The target, a putative acyl carrier protein from Terriglobia, offers a largely helical surface where greasy side chains lie among charged and polar ones. A binder must cover the greasy patches without burying polar groups unpartnered. All structures and binding effects here are computed, so they may be mistaken.

Target: MNTVNQEHILTDVLNLLKDLSRDWEYSGEITPDTLIFADLGFESIDAVILASFVQKHYGRPFPFPQLLAEIGQRDTKDLRISELVGFIHQHLNGAAAAGAHS

Starting nanobody: QVQLVESGGGSVQAGGSLRLSCAASGQTSSVDIYGWFRQAPGKEREGVAALLVETGFAYYADSVKGRFTVSLDNAKNTVYLQMNSLKPEDTALYYCAAIEVEILPDGSSSQQAYWGQGTQVTVSA

A model of the two together, with the target as the first chain:
Amino acid sequence: MNTVNQEHILTDVLNLLKDLSRDWEYSGEITPDTLIFADLGFESIDAVILASFVQKHYGRPFPFPQLLAEIGQRDTKDLRISELVGFIHQHLNGAAAAGAHS
Amino acid sequence: QVQLVESGGGSVQAGGSLRLSCAASGQTSSVDIYGWFRQAPGKEREGVAALLVETGFAYYADSVKGRFTVSLDNAKNTVYLQMNSLKPEDTALYYCAAIEVEILPDGSSSQQAYWGQGTQVTVSA
Repeated sequence: MNTVNQEHILTDVLNLLKDLSRDWEYSGEITPDTLIFADLGFESIDAVILASFVQKHYGRPFPFPQLLAEIGQRDTKDLRISELVGFIHQHLNGAAAAGAHS
Repeated sequence: QVQLVESGGGSVQAGGSLRLSCAASGQTSSVDIYGWFRQAPGKEREGVAALLVETGFAYYADSVKGRFTVSLDNAKNTVYLQMNSLKPEDTALYYCAAIEVEILPDGSSSQQAYWGQGTQVTVSA
């Protein structure tokens, strides 16, 4: 168990995405600005697989339904990889910080 | 090894409802995700709905949000797709999928998918 910074989380997410997209014909570079749905072409199963990868990788559940609800209220209903990284970072550090204060 | 058998397909008029079932057998305790896919003639297979077994997190294609609901009966190892307000464009062969997910010690990830044979849904105008 370790507190991780956003650079490590970005690396983890990029590796998970490469593994998930192995059969895809996506030829663009995957960067922090890449849009998960519009650029990578994610569908329902891809989003749930990614959520499962993230939860297994960090060993804990994450509030993905809340994230999707926030995305659904945007004009552009999408998520950048950097935003996913920030979401993961917040919930890893927030849980650790909450435990430390209590 | 997971075996999946779909049922509940059929013909219905637009506006109608159907409930698809997917009975899972074999090593079902290792399944992380159940999903429903569909494929219409001449089109690519598309994901319709998926459910993360551990938490019950479900996600839907935009085209079916608010009309379809995925659920799991753990006691029966049976996944359901409740389809309401059906439209002609929902006509397709519907497949159930079971997905096992693993994160290896080196940080790489893998997945193994098992598929049913599909059940036909036909929605007439």

Each mutant is built on the template, the best design so far, and compared with it. Changes are always in the nanobody, numbered sequentially along its chain.

## Mutant 1: Charges

D32K+Y59R is predicted to be very damaging, and no reliable pose emerges. In the template, CDR1's D32 forms a salt bridge with target K56, while CDR2's Y59 rests against target F37, S44, A47 and L68. Like-charge repulsion or a charge in a greasy patch could each be responsible.

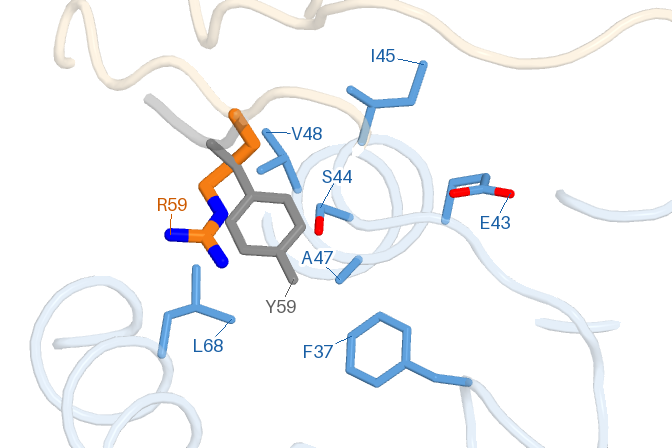
Y59R near target F37, S44, A47 and L68, with the old side chain gray, the new one orange and target residues blue. These views use one predicted model apiece and draw its polar contacts as dashes; only those that persist from model to model count as bonds in the text.

## Mutant 2: CDR3 serines

With S108T+S109G, predicted affinity rises. T108 grazes target N15 and K18 instead of D19. G109 gives up serine's hydrogen bonds to target D19 and only brushes that region. These contacts don't explain the gain, though glycine may let the loop settle more comfortably. This mutant becomes the template.

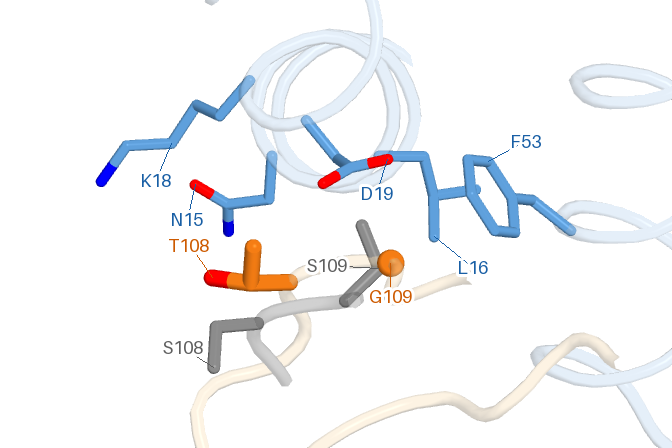
S108T+S109G beside target N15, K18, D19 and F53.

## Mutant 3: Within CDR2

L51S+A58L is predicted to be tolerated, with little effect. L51 only skimmed target V48, and neither new side chain holds a steady target contact. Nearby packing shifts, with gains apparently balancing losses. The template stays.

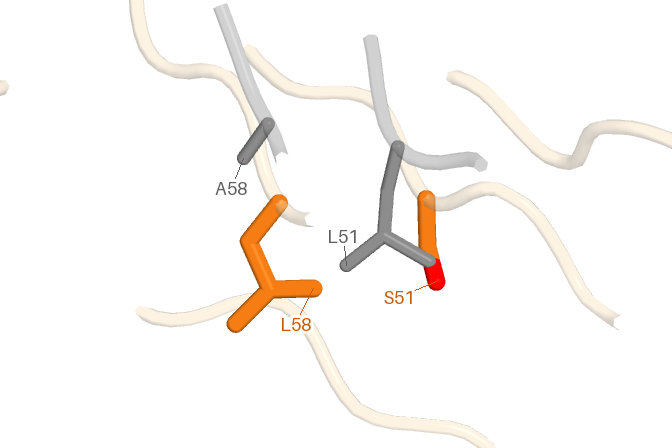
L51S+A58L, with no target residue close enough to draw.

## Mutant 4: Small and aromatic residues

Predicted affinity falls sharply with A50K+F57L, which cannot be placed reliably. In CDR2, A50 sat against target I45 and V48, probably a cramped, oily home for lysine. F57 spanned target V48, A51, F64, P65 and L68, which leucine may cover less fully.

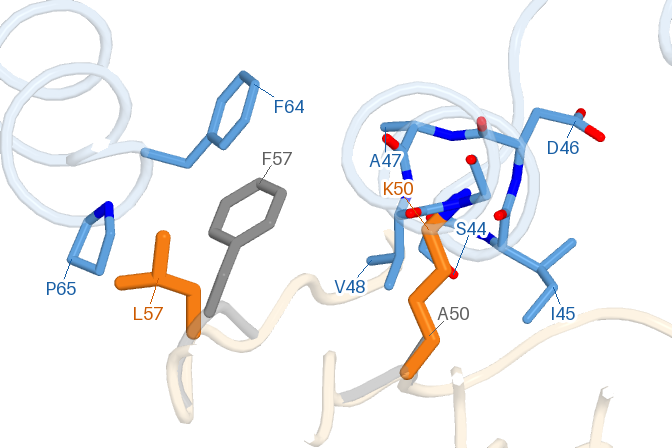
A50K+F57L laid onto the template's pose, near target I45, V48, F64 and P65.

## Mutant 5: A hydroxyl in CDR3

V101T is expected to enhance affinity. Valine lay against target F53 and K56. Threonine, similar in shape, keeps the F53 contact and adds hydrogen bonds to target S52 and K56, including one involving backbone. Its hydroxyl seems to suit this partly polar spot, and the change joins the template.

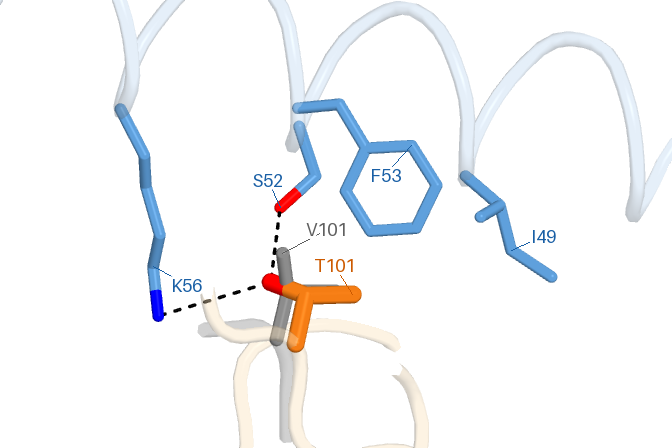
V101T among target I49, S52, F53 and K56.

## Mutant 6: An isomer and a ring

I33L+T55H is predicted to weaken binding greatly, leaving no dependable pose. CDR1's I33 nestled against target V48, I49 and S52, while CDR2's T55 grazed target Q55 and P61. Leucine's different branching or histidine's bulk might disturb the fit.

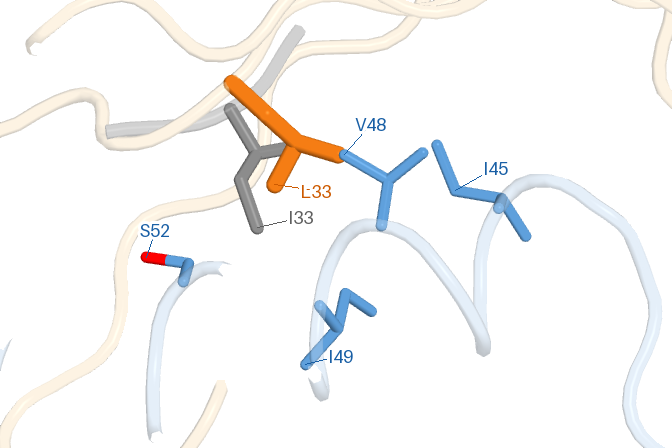
I33L facing target I45, V48, I49 and S52.

## Mutant 7: Polar side chains

For L52Q+T101S, predicted affinity decreases steeply. CDR2's Q52 trades leucine's packing against target S52 for a hydrogen bond to target Q55. S101 still touches target F53 but loses threonine's hydrogen bonds. Threonine's methyl may hold the hydroxyl in position, although L52Q could share the blame.

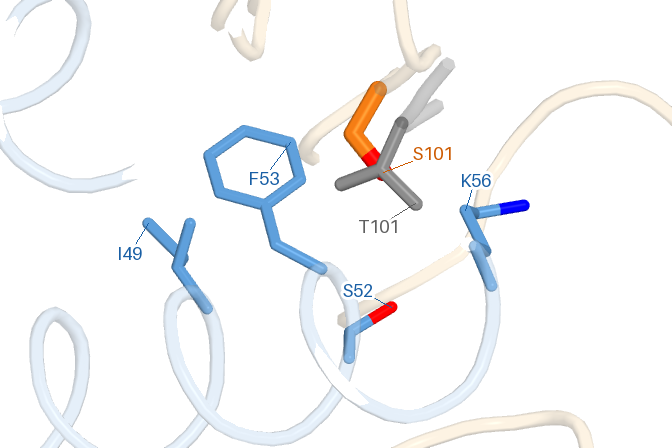
T101S among target I49, S52, F53 and K56.

## Mutant 8: An aromatic in CDR3

Q111Y leaves predicted affinity about level. Glutamine's hydrogen bond to target D19 gives way to tyrosine packing against target L20 and I49. On this boundary between polar and greasy surface, the exchange looks even, and the template keeps Q111.

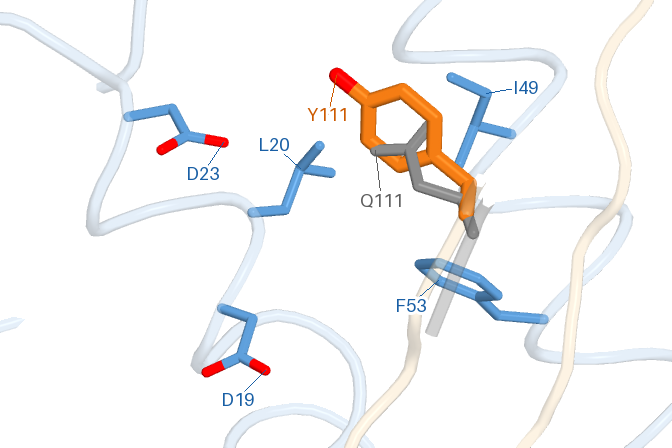
Q111Y near target D19, L20 and I49.

## Mutant 9: Leucine and proline

D32L+F57P is expected to reduce affinity severely, and its placement is uncertain. Leucine cannot form D32's salt bridge with target K56. Proline lacks phenylalanine's reach across the hydrophobic patch and may also distort CDR2.

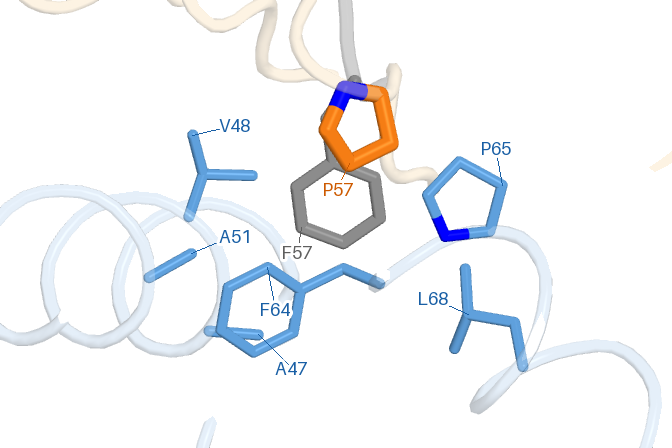
F57P laid onto the template's pose, near target V48, F64, P65 and L68.

## Mutant 10: Valines

I33V+T101V is predicted to be tolerated, with no clear gain. V33 retains target V48 and I49 but loses S52, V101 forfeits the hydrogen bonds, and binder Q111 gains packing against target I49. Since threonine was favored earlier, V33 may be offsetting its removal. The template is unchanged.

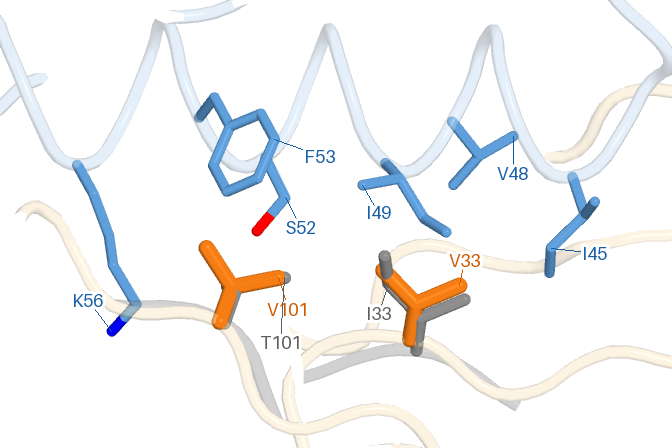
I33V+T101V against target V48, I49, S52, F53 and K56.

## Mutant 11: Along CDR2

E54R+F57I is predicted to be highly damaging, with no trustworthy pose. E54 hydrogen-bonded to target Q55, and arginine brings greater length and the opposite charge. Isoleucine stays hydrophobic but lacks F57's broad, flat face. Either could matter.

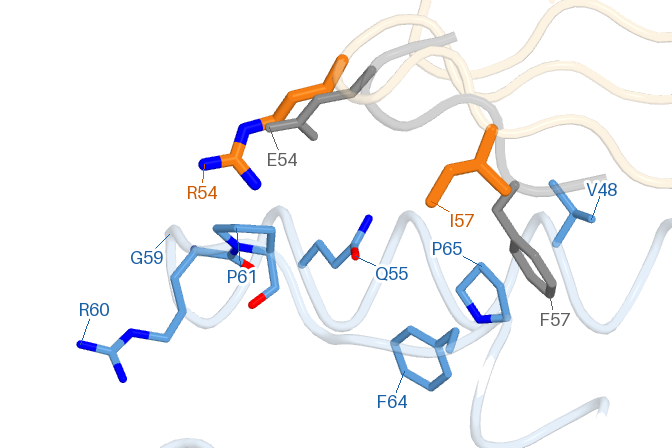
E54R+F57I near target V48, Q55, F64 and P65.

## Mutant 12: Shorter side chains

Predicted affinity increases with I33V+Y59V. V33 again touches target V48 and I49. V59 releases target F37 and L68, keeps S44 and A47, and picks up V48, while binder Q111 gains packing against target I49. Smaller side chains may seat the helix more snugly, but neither change is tested alone. Both enter the template.

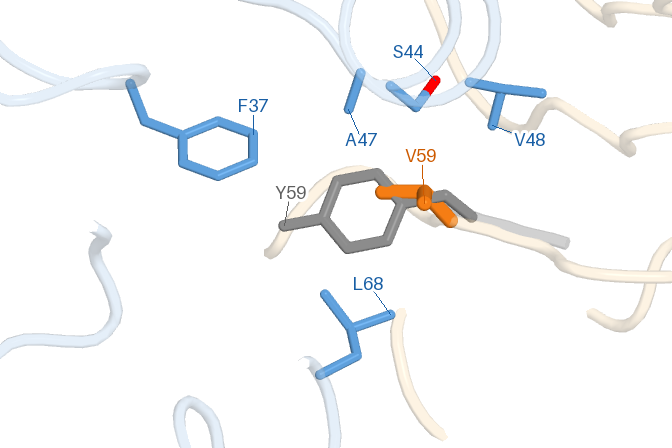
Y59V near target F37, S44, A47, V48 and L68.

## Mutant 13: Tyrosine and glycine

D32Y+F57G is predicted to weaken binding drastically, and no convincing complex forms. Tyrosine removes the charge paired with target K56, and glycine leaves no side chain to cover the patch around target F64. Their separate costs are unknown.

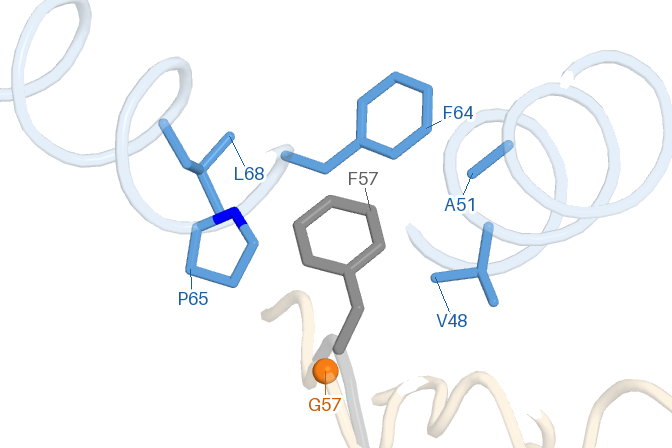
F57G laid onto the template's pose, near target V48, F64, P65 and L68.

## Mutant 14: A methyl site and a loop charge

With A50V+E102N, predicted affinity falls. V50 keeps target I45 and V48 but loses S44, while CDR3's position 102 grazes target F53 and K56 as before. Binder T101 loses a hydrogen bond to target K56, and Q111 its packing against target I49. Valine may wedge the surfaces apart, or the lost negative charge may matter.

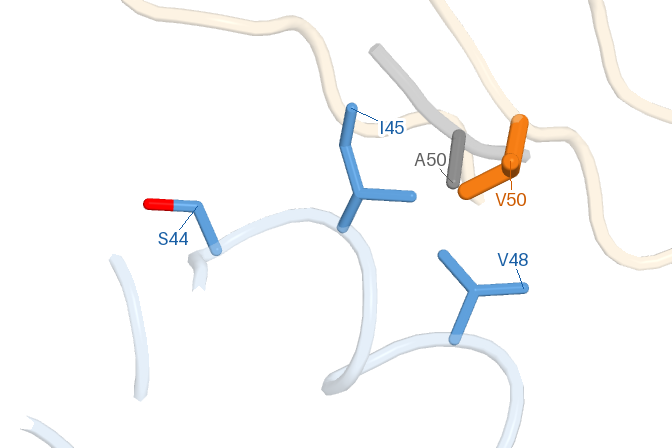
A50V against target S44, I45 and V48.

## Mutant 15: Ring sizes

Y34W+F57I is expected to reduce affinity. CDR1's position 34 only skims target I45 with either ring. I57 holds target F64 and P65 but loses V48, A51 and L68. That shrunken coverage is the likelier cause, and V33's new contact with target I45 does not appear to compensate.

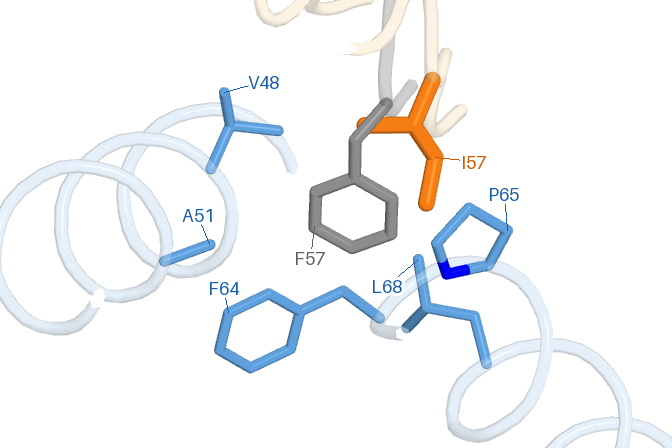
F57I facing target V48, A51, F64, P65 and L68.

## Mutant 16: A hydroxyl in CDR2

F57Y lowers predicted affinity sharply. Tyrosine keeps target P65 and L68 but loses V48, A51 and F64, and binder Q111 loses its hydrogen bond to target D19. The hydroxyl probably displaces the ring from a patch poorly suited to polar groups.

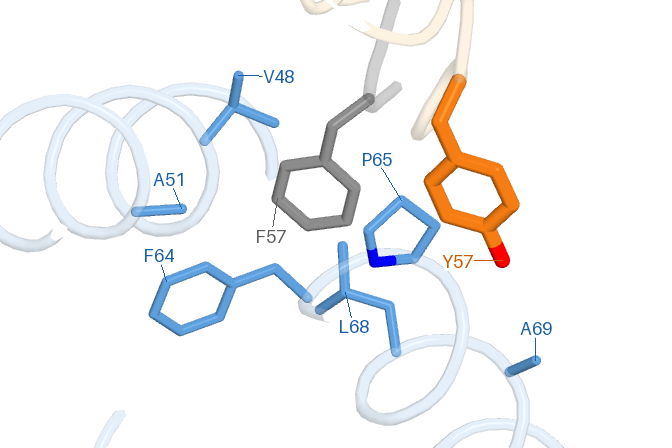
F57Y facing target V48, A51, F64, P65 and L68.

## What this target wants

The best design is mutant 12, carrying I33V+Y59V+V101T+S108T+S109G. Its predicted affinity is far above the starting nanobody's, with moderate confidence in the interface.

Final nanobody: QVQLVESGGGSVQAGGSLRLSCAASGQTSSVDVYGWFRQAPGKEREGVAALLVETGFAVYADSVKGRFTVSLDNAKNTVYLQMNSLKPEDTALYYCAAIETEILPDGTGSQQAYWGQGTQVTVSA

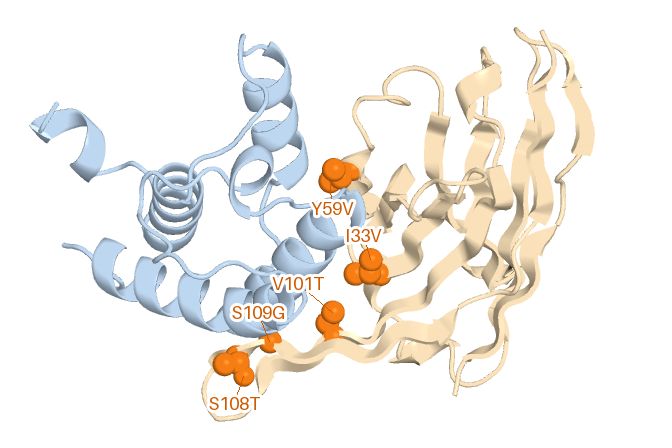
The final complex, with the target pale blue, the binder pale orange and side chains differing from the start as orange spheres.

The predictions favor a close hydrophobic fit around target I45, V48 and I49, supplied by compact binder residues V33, A50 and V59 alongside F37, L52 and I99. They favor phenylalanine at binder 57 over the patch around target F64. Every mutant replacing it fares worse, although only tyrosine is tested alone.

Around this core, they favor threonine at binder 101, hydrogen-bonding to target S52 and K56, and the T108 and G109 pair. Binder D32 and E54 retain polar partners in target K56 and Q55, though their individual worth is untested. Binder 111 accepts glutamine or tyrosine.

The models discourage charge or extra bulk at binder 50, charge at 59 and removal of the acid at 32, all inferred from paired changes. Their clearest warning is against adding a hydroxyl to the ring at 57.